# Editing a helical minibinder against CheX

An exposed β-sheet offers a binder a chemically mixed surface. On this site of the chemotaxis protein CheX from Armatimonas sp., serine and threonine hydroxyls lie among aliphatic and aromatic side chains. A binder must cover the nonpolar groups while compensating the polar ones for the water they lose.

Target sequence: MTNFQSTTPPASHLKPLLPRIEPLLVDIVQAAVSQTVAMFVGTEPKCLHVEEAVRIYDGICGTISFVGDRSYSITMCCSRESAVELALAMAGFEIDYDSADMGDAIGEVANIIAGNIVARMEDQELAVAMSLPTVFRGHDVERILPHNMVSWCSIFELTGSVFWVDVIAGRTALMQPTQEICAICGR

Starting 65-residue minibinder: MTELEKLQQEADQLVAEILALNPEKENQDSIDKIRADYEQYPDNEVVVYQQVQMLRVIKDYVERR

Structure prediction before any mutation:
Amino acid sequence: MTNFQSTTPPASHLKPLLPRIEPLLVDIVQAAVSQTVAMFVGTEPKCLHVEEAVRIYDGICGTISFVGDRSYSITMCCSRESAVELALAMAGFEIDYDSADMGDAIGEVANIIAGNIVARMEDQELAVAMSLPTVFRGHDVERILPHNMVSWCSIFELTGSVFWVDVIAGRTALMQPTQEICAICGR
Amino acid sequence: MTELEKLQQEADQLVAEILALNPEKENQDSIDKIRADYEQYPDNEVVVYQQVQMLRVIKDYVERR
């Protein structure tokens, strides 16, 4: 009985939506999000959809940038419902959506996801440094992507709500030594 | 101008606009936090872009008030 192993991974629903971004980066980000959320919630969230579209940030969002062998950023955007669910799962008690504590909770979730990403990048021998999370509340904030960047967005389903992870990458910065970058900036 | 240079210019302009609208310490502190990542990687297109996005959010909040 050997036929069950001829099935390849289902690549079709991801690749057409990810123009020239490495499939490895897509896999790392999705795995890191799923594993981190599963750690809090107890089950892996379902990744519903992957799309490359202009995004409106509406809700509470945490963003982290990565610099090193690859340069990219993630922005996790949560609705009121998903923010409350994630914060409860992480903290173990209810946090009011409108409170400053919610910002801290979303930032911590984003920070843990980012640490997982860094670890997974290290497993692939790719070194990156991560920023601290920046948390903001968006009211119809339009994401305007410059021509030299590409994006990819995954939608994750929780119990009865969804959240988005938006990934933005440059075409690449060739990785330069820190000293060389400083000399260029000094000019 | 390159796309990176346009973003760098927009970031500087947004800081000036926010402070002209409302120079309160809270807004200055928010700008300083965002700019800290920029100072380390001023020519990194992703870092500069995210800085611009965060400054756009701050300006929107300041204008709404």
């Amino acid at each position: 009985m050997t036929n069950f192993q001829s099935t390849t991974p289902p690549a079709s629903h991801l690749k057409p939506l990810l123009p020239r971004i490495e499939p490895l980066l897509v896999d790392i980000v999705q795995a890191a999000v799923s594993q981190t959320v599963a750690m809090f919630v107890g089950t892996e969230p379902k990744c519903l959809h992957v799309e490359e579209a202009v995004r409106i940030y509406d809700g509470i969002c945490g963003t982290i940038s990565f610099v090193g062998d690859r340069s990219y950023s993630i922005t996790m955007c949560c609705s009121r419902e998903s923010a409350v669910e994630l914060a409860l799962a992480m903290a173990g008690f209810e946090i009011d959506y409108d409170s400053a504590d919610m910002g801290d909770a979303i930032g911590e979730v984003a920070n843990i996801i980012a640490g997982n990403i860094v670890a997974r990048m290290e497993d692939q021998e790719l070194a990156v440094a991560m920023s601290l999370p920046t948390v903001f509340r968006g009211h119809d904030v339009e994401r305007i992507l410059p021509h030299n960047m590409v994006s990819w967005c995954s939608i994750f389903e929780l119990t009865g709500s969804v959240f988005w992870v938006d990934v933005i990458a440059g075409r690449t910065a060739l990785m330069q030594p820190t000293q060389e970058i400083c000399a260029i900036c000094g000019r | 101008m390159t796309e990176l240079e346009k973003l760098q210019q927009e970031a500087d302009q947004l800081v000036a606009e926010i402070l002209a609208l409302n120079p309160e310490k809270e807004n200055q502190d928010s700008i300083d936090k965002i700019r800290a990542d920029y100072e380390q990687y001023p020519d990194n297109e992703v870092v500069v872009y995210q800085q611009v996005q965060m400054l756009r959010v701050i300006k929107d909040y300041v204008e709404r008030r």

All structures and binding outcomes described here were computed, and no affinity measurement supports them.

In the starting model, binder helix 3 lay across the sheet, presenting V46, Y49, Q50, M54, V57 and Y61. Helix 1 and the binder's loop residues Y41 and N44 also touched CheX. Each trial edited the best design so far, called the working design, and was compared with it.

## Trial 1: Q40E

Following Q40E in helix 2, the binder was predicted to bind CheX more tightly, and the edit was kept. Neither glutamine nor glutamate made a lasting contact with the target, so the contacts did not explain why the added negative charge helped.

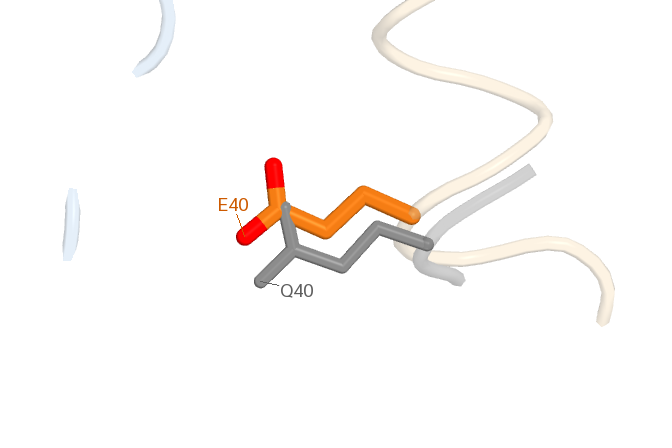
Q40E, with the old side chain gray and the new one orange; target residues, blue in close-ups, are too distant to be drawn here. Dashes in these pictures mark polar contacts in a single prediction; the text goes by what most predictions agree on, which may be fewer bonds.

## Trial 2: A16E

For the A16E variant, binding was expected to be stronger than the working design's, and the edit was carried forward. This helix 1 position had no persistent target contact before or after. Elsewhere, binder Q53 gained a hydrogen bond to the backbone of target I144, which may have contributed, although its link to the new glutamate was unclear.

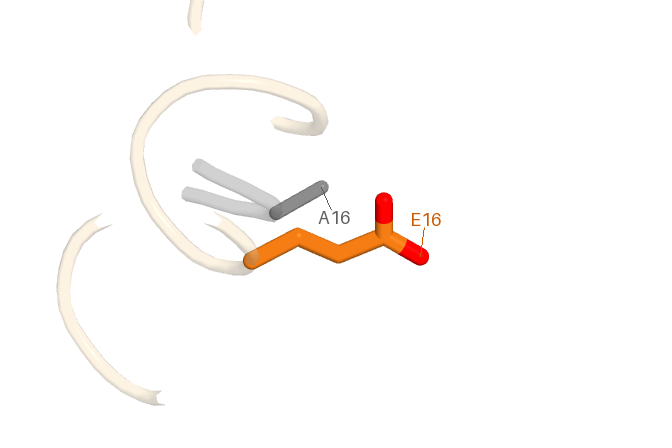
A16E, with no target residue near enough to be drawn.

## Trial 3: R64Q

R64Q appeared detrimental to predicted binding and was dropped. Near the end of helix 3, the arginine had rested against target H139 and hydrogen-bonded to its backbone. Glutamine only grazed that histidine, suggesting that the shorter, neutral side chain lacked the reach to hold it.

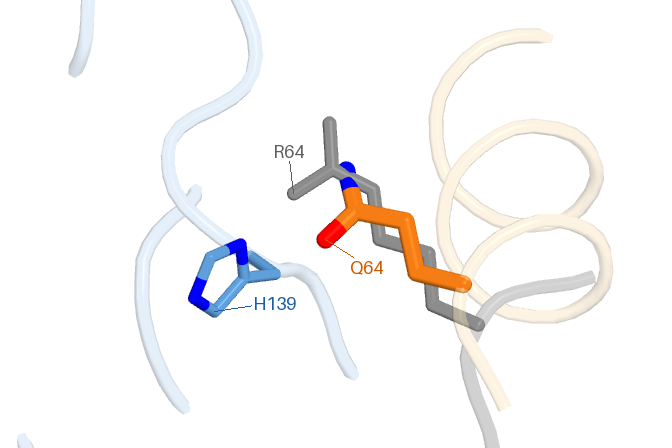
R64Q beside target H139.

## Trial 4: Q50Y

Following Q50Y, the binder was predicted to bind far less tightly, so glutamine stayed. From helix 3, Q50 had lain against target T63 and S73 and hydrogen-bonded to S73. Tyrosine still touched both and reached target I168, but bonded to target T75 instead. Binder V46, Y49 and Q53 lost their respective contacts with target A169, I144 and Y57. The rigid ring probably disturbed the seating of the surrounding helix.

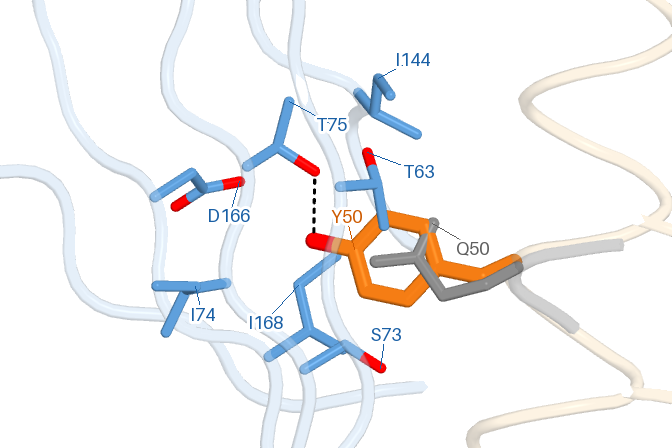
Q50Y among target residues including T63, S73, T75 and I168.

## Trial 5: V57Y

For the V57Y variant, binding was expected to be weaker than the working design's, and valine was retained. This helix 3 valine had nestled against target Y57, F136 and V141. The new tyrosine kept F136 and V141 and hydrogen-bonded to the V141 backbone, but lost target Y57. Binder Q53 also lost target Y57 and its bond to the target I144 backbone. The added bulk seemingly cost more than the new bond returned.

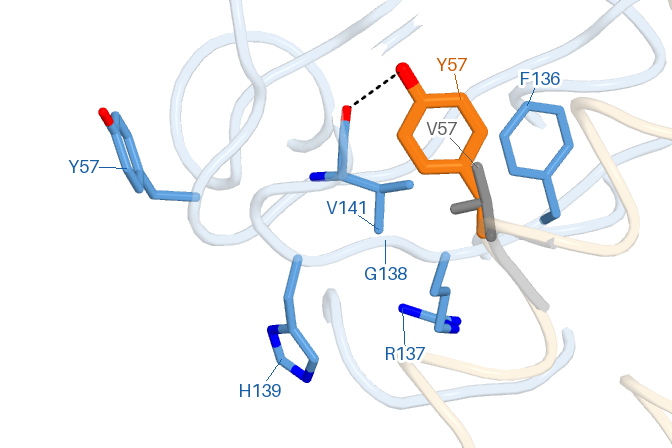
Binder V57Y with target residues including Y57, F136 and V141.

## Trial 6: Y41E and Q50F

Together, Y41E and Q50F appeared highly detrimental to computed binding, and neither was kept. Binder Y41 had leaned on target V67, while binder Q50 had engaged target T63 and S73. The variant could not be placed reliably on CheX, leaving its contacts unknown. Phenylalanine cannot supply glutamine's hydrogen bond, and glutamate is a poor partner for valine, so either edit or both could have been responsible.

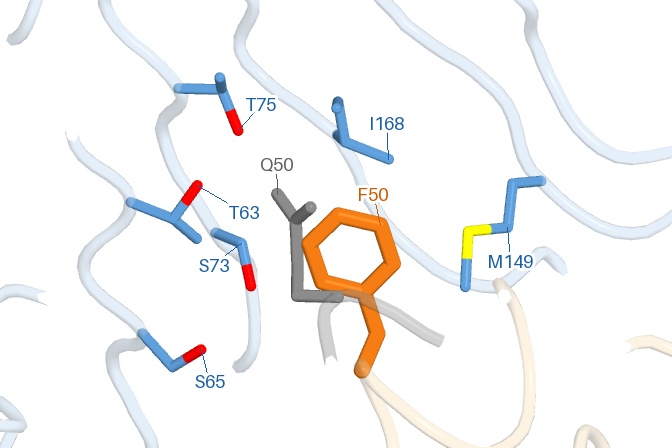
Q50F with target residues including T63, S73 and T75.

## Trial 7: R64V

Following R64V, the binder was predicted to hold CheX much less tightly, and the edit was discarded. Valine, short and without a side-chain donor, lost both the packing and the hydrogen bond to target H139. In helix 2, binder E26 lost its salt bridge to target R137, S30 its bond to the target V135 backbone, and I34 its contact with target T134. Binder E3, L7 and Y38 newly met target N148, P146 and T134, respectively, suggesting a shifted, less favorable pose.

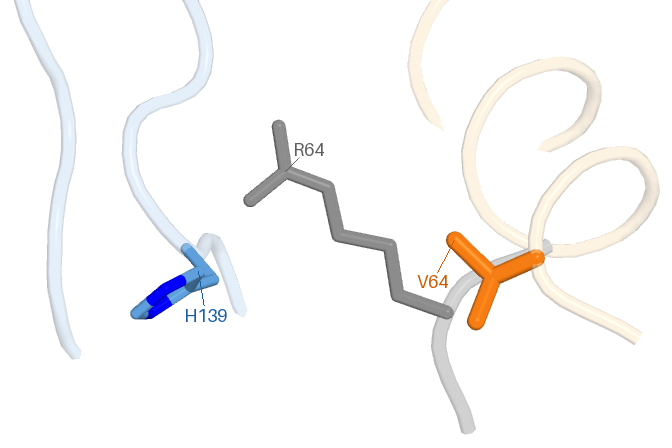
R64V beside target H139.

## Trial 8: Q53Y

For the Q53Y variant, binding was expected to be on par with that of the working design, which stayed unchanged. In helix 3, Q53 had touched target Y57 and R143 and bonded to the target I144 backbone. Tyrosine merely brushed target V141 and E142. Binder V57 lost target Y57, while binder E26 gained packing against target R137. The glutamine's contacts thus seemed dispensable, or their loss was offset.

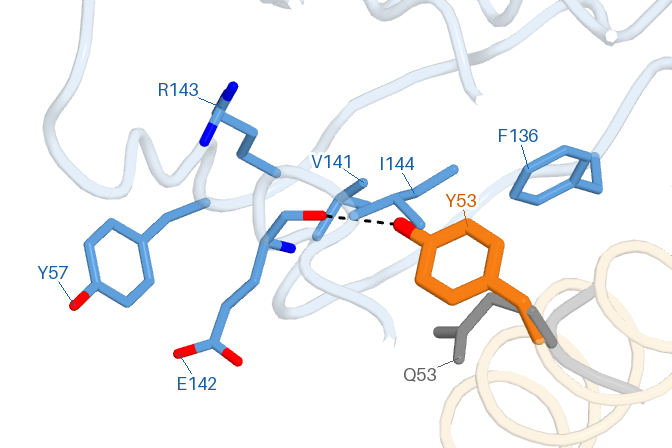
Q53Y with target residues including Y57, V141, E142, R143 and I144.

## Trial 9: A11Y and D37E

A11Y with D37E appeared beneficial to modelled binding, and both entered the working design. Position 11 in helix 1 had no stable target contact with either side chain. In helix 2, aspartate had skimmed target S131, L132 and T134, and glutamate lay just as lightly on target S65 and S131. Binder V46 exchanged target S73 for M149. These small changes offered no clear explanation, and neither edit could be credited alone.

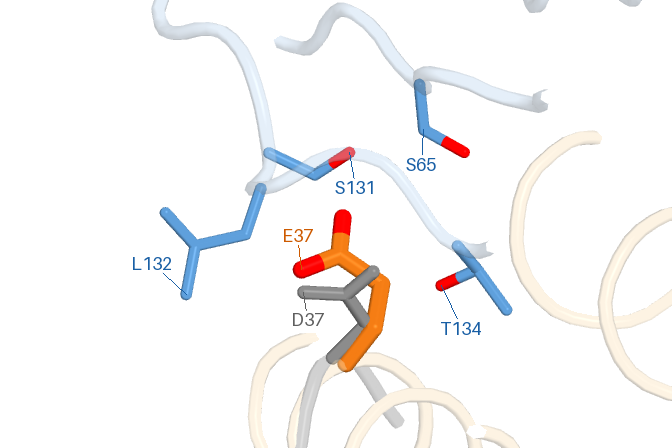
D37E near target S65, S131, L132 and T134.

## Trial 10: R56Q and I58V

Following R56Q and I58V in helix 3, predicted binding was far weaker, and both were rejected. Glutamine lost the arginine's marginal contact with target I144, and valine, a carbon smaller than isoleucine, scarcely reached target F136. Binder Q50 switched its hydrogen bond from target S73 to T75, binder K33 lost its bond to the target P133 backbone, and binder Y49 stopped packing against target I144. Poorer coverage of F136 was a plausible cause, but could not be separated from the removal of a positive charge.

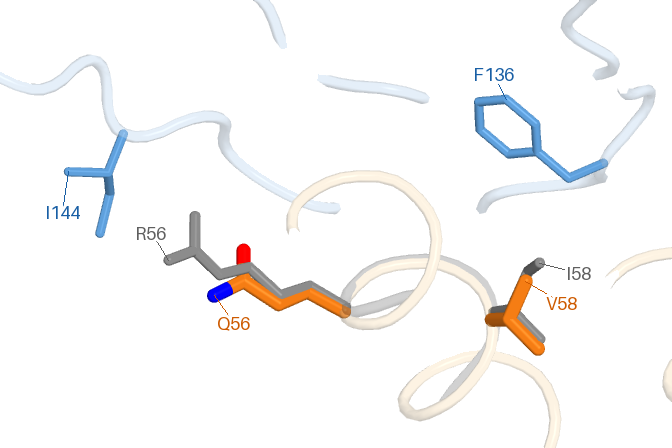
R56Q and I58V with target F136 and I144.

## Trial 11: E37N

For the E37N variant, binding was expected to match the working design's, so glutamate remained. Asparagine replaced faint contacts at target S65 and S131 with packing against target L132 and a hydrogen bond to its backbone. Binder K33 also met L132 but lost its bond to target P133. Binder V46 regained target S73, and binder Q50 bonded to target T75. The new bonds may only have repaid the lost one and the displaced water.

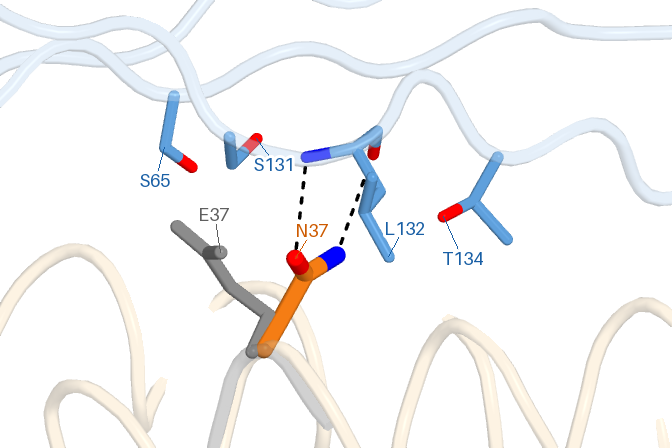
E37N near target S65, S131, L132 and T134.

## Trial 12: I58F

I58F appeared strongly detrimental to predicted binding and was not adopted. Isoleucine had sat against target F136, whereas phenylalanine found no lasting partner. Binder E26 lost its salt bridge to target R137, S30 its bond to target V135, and V46 its contact with target M149, although binder Q50 gained bonds to target T63 and T75. The ring probably did not fit the isoleucine's space and unsettled helix 2.

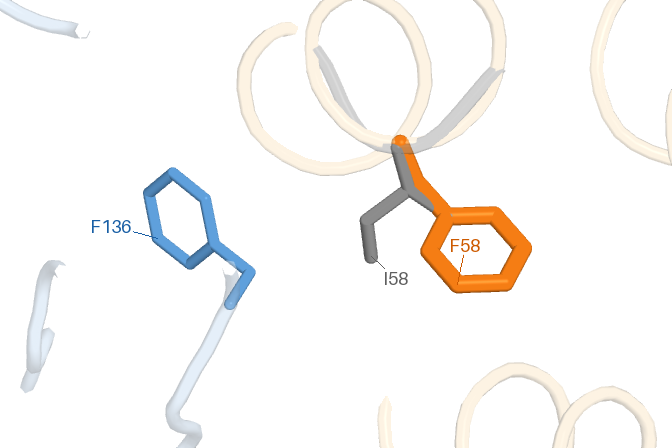
I58F beside target F136.

## Trial 13: V46F

Following V46F, the binder was predicted to bind less tightly, and valine stayed. Early in helix 3, it had contacted target S71, Y72, M149 and A169. Phenylalanine kept these and added target S73, I168 and G170, but binder N44 lost its hydrogen bond to target S71. The broader contact may therefore have reflected crowding.

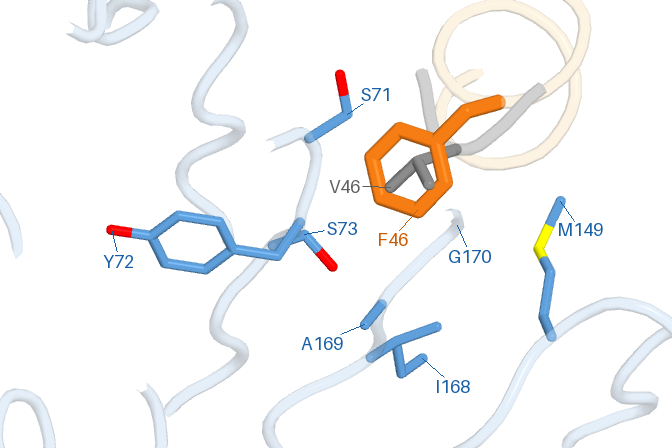
V46F among target residues including S71, Y72, M149 and A169.

## Trial 14: E45Q

For the E45Q variant, expected binding was level with the working design's, and the edit was left out. Both side chains hydrogen-bonded from helix 3 to target N148, and binder Q50 gained a bond to target T75. Asparagine can pair with an amide or a carboxylate, so the charge seemed unnecessary.

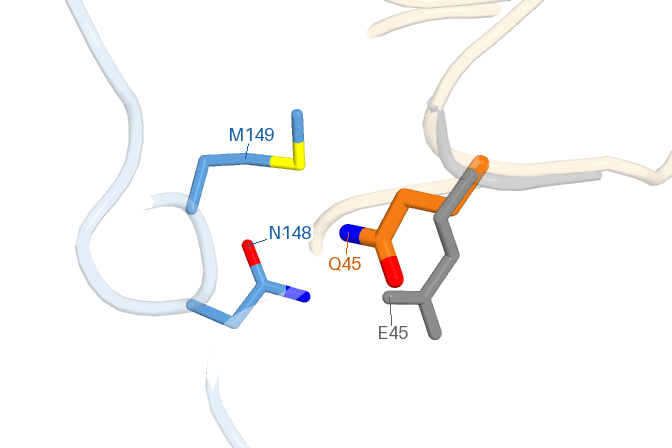
E45Q near target N148 and M149.

## Trial 15: Y61H

Y61H appeared inconsequential for computed binding, and tyrosine was retained. Late in helix 3, it had lain against target R137 and H139. Histidine kept only R137, while binder Q50 again bonded to target T75. A smaller ring against the arginine was apparently sufficient.

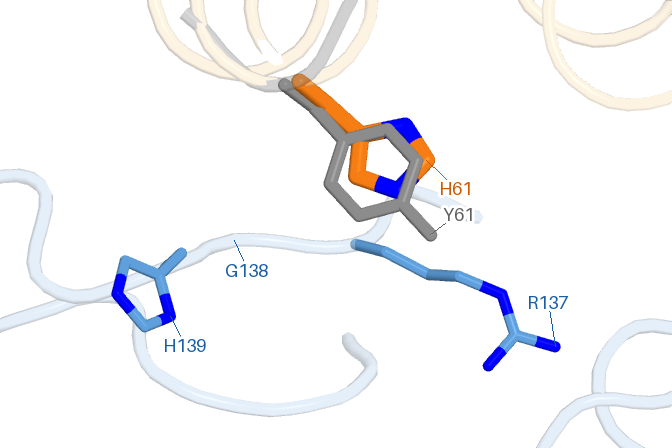
Y61H with target R137, G138 and H139.

## The design with A11Y, A16E, D37E and Q40E

The best design carried these four edits and was predicted to bind far more tightly than the starting one, with a confidently modelled interface. None of the edited residues made firm contact with CheX, so the reason for the gain remained uncertain.

Final sequence: MTELEKLQQEYDQLVEEILALNPEKENQDSIDKIRAEYEEYPDNEVVVYQQVQMLRVIKDYVERR

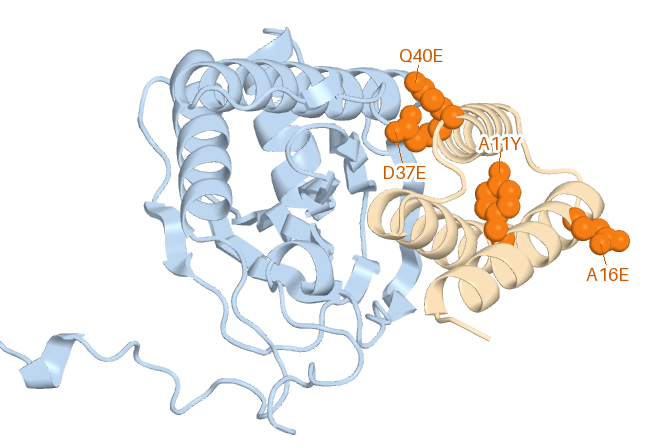
The final complex, with CheX pale blue, the binder pale orange and side chains that differ from the start as orange spheres.

## What the predictions favored

The predictions favored a helix 3 with modestly sized side chains facing the sheet. Binder V46 suited the patch around target Y72 and A169, and binder M54, V57 and I58 gathered around target F136. Position 50 favored a flexible amide bonding to target S73, and position 64 a long donor, arginine, reaching target H139. Binder Y49 covered target I144 to P146, N44 bonded to target S71, and E26, S30 and K33 made polar links to target R137 and the nearby backbone, though neither these residues nor M54 were edited.

Binder positions 37, 45, 53 and 61 tolerated the single edits tried. Every predicted gain involved a glutamate outside the interface or at its rim. The changes to avoid were aromatic rings at binder positions 46, 50, 57 and 58, shorter neutral residues at 64, and the pairing of R56Q with I58V.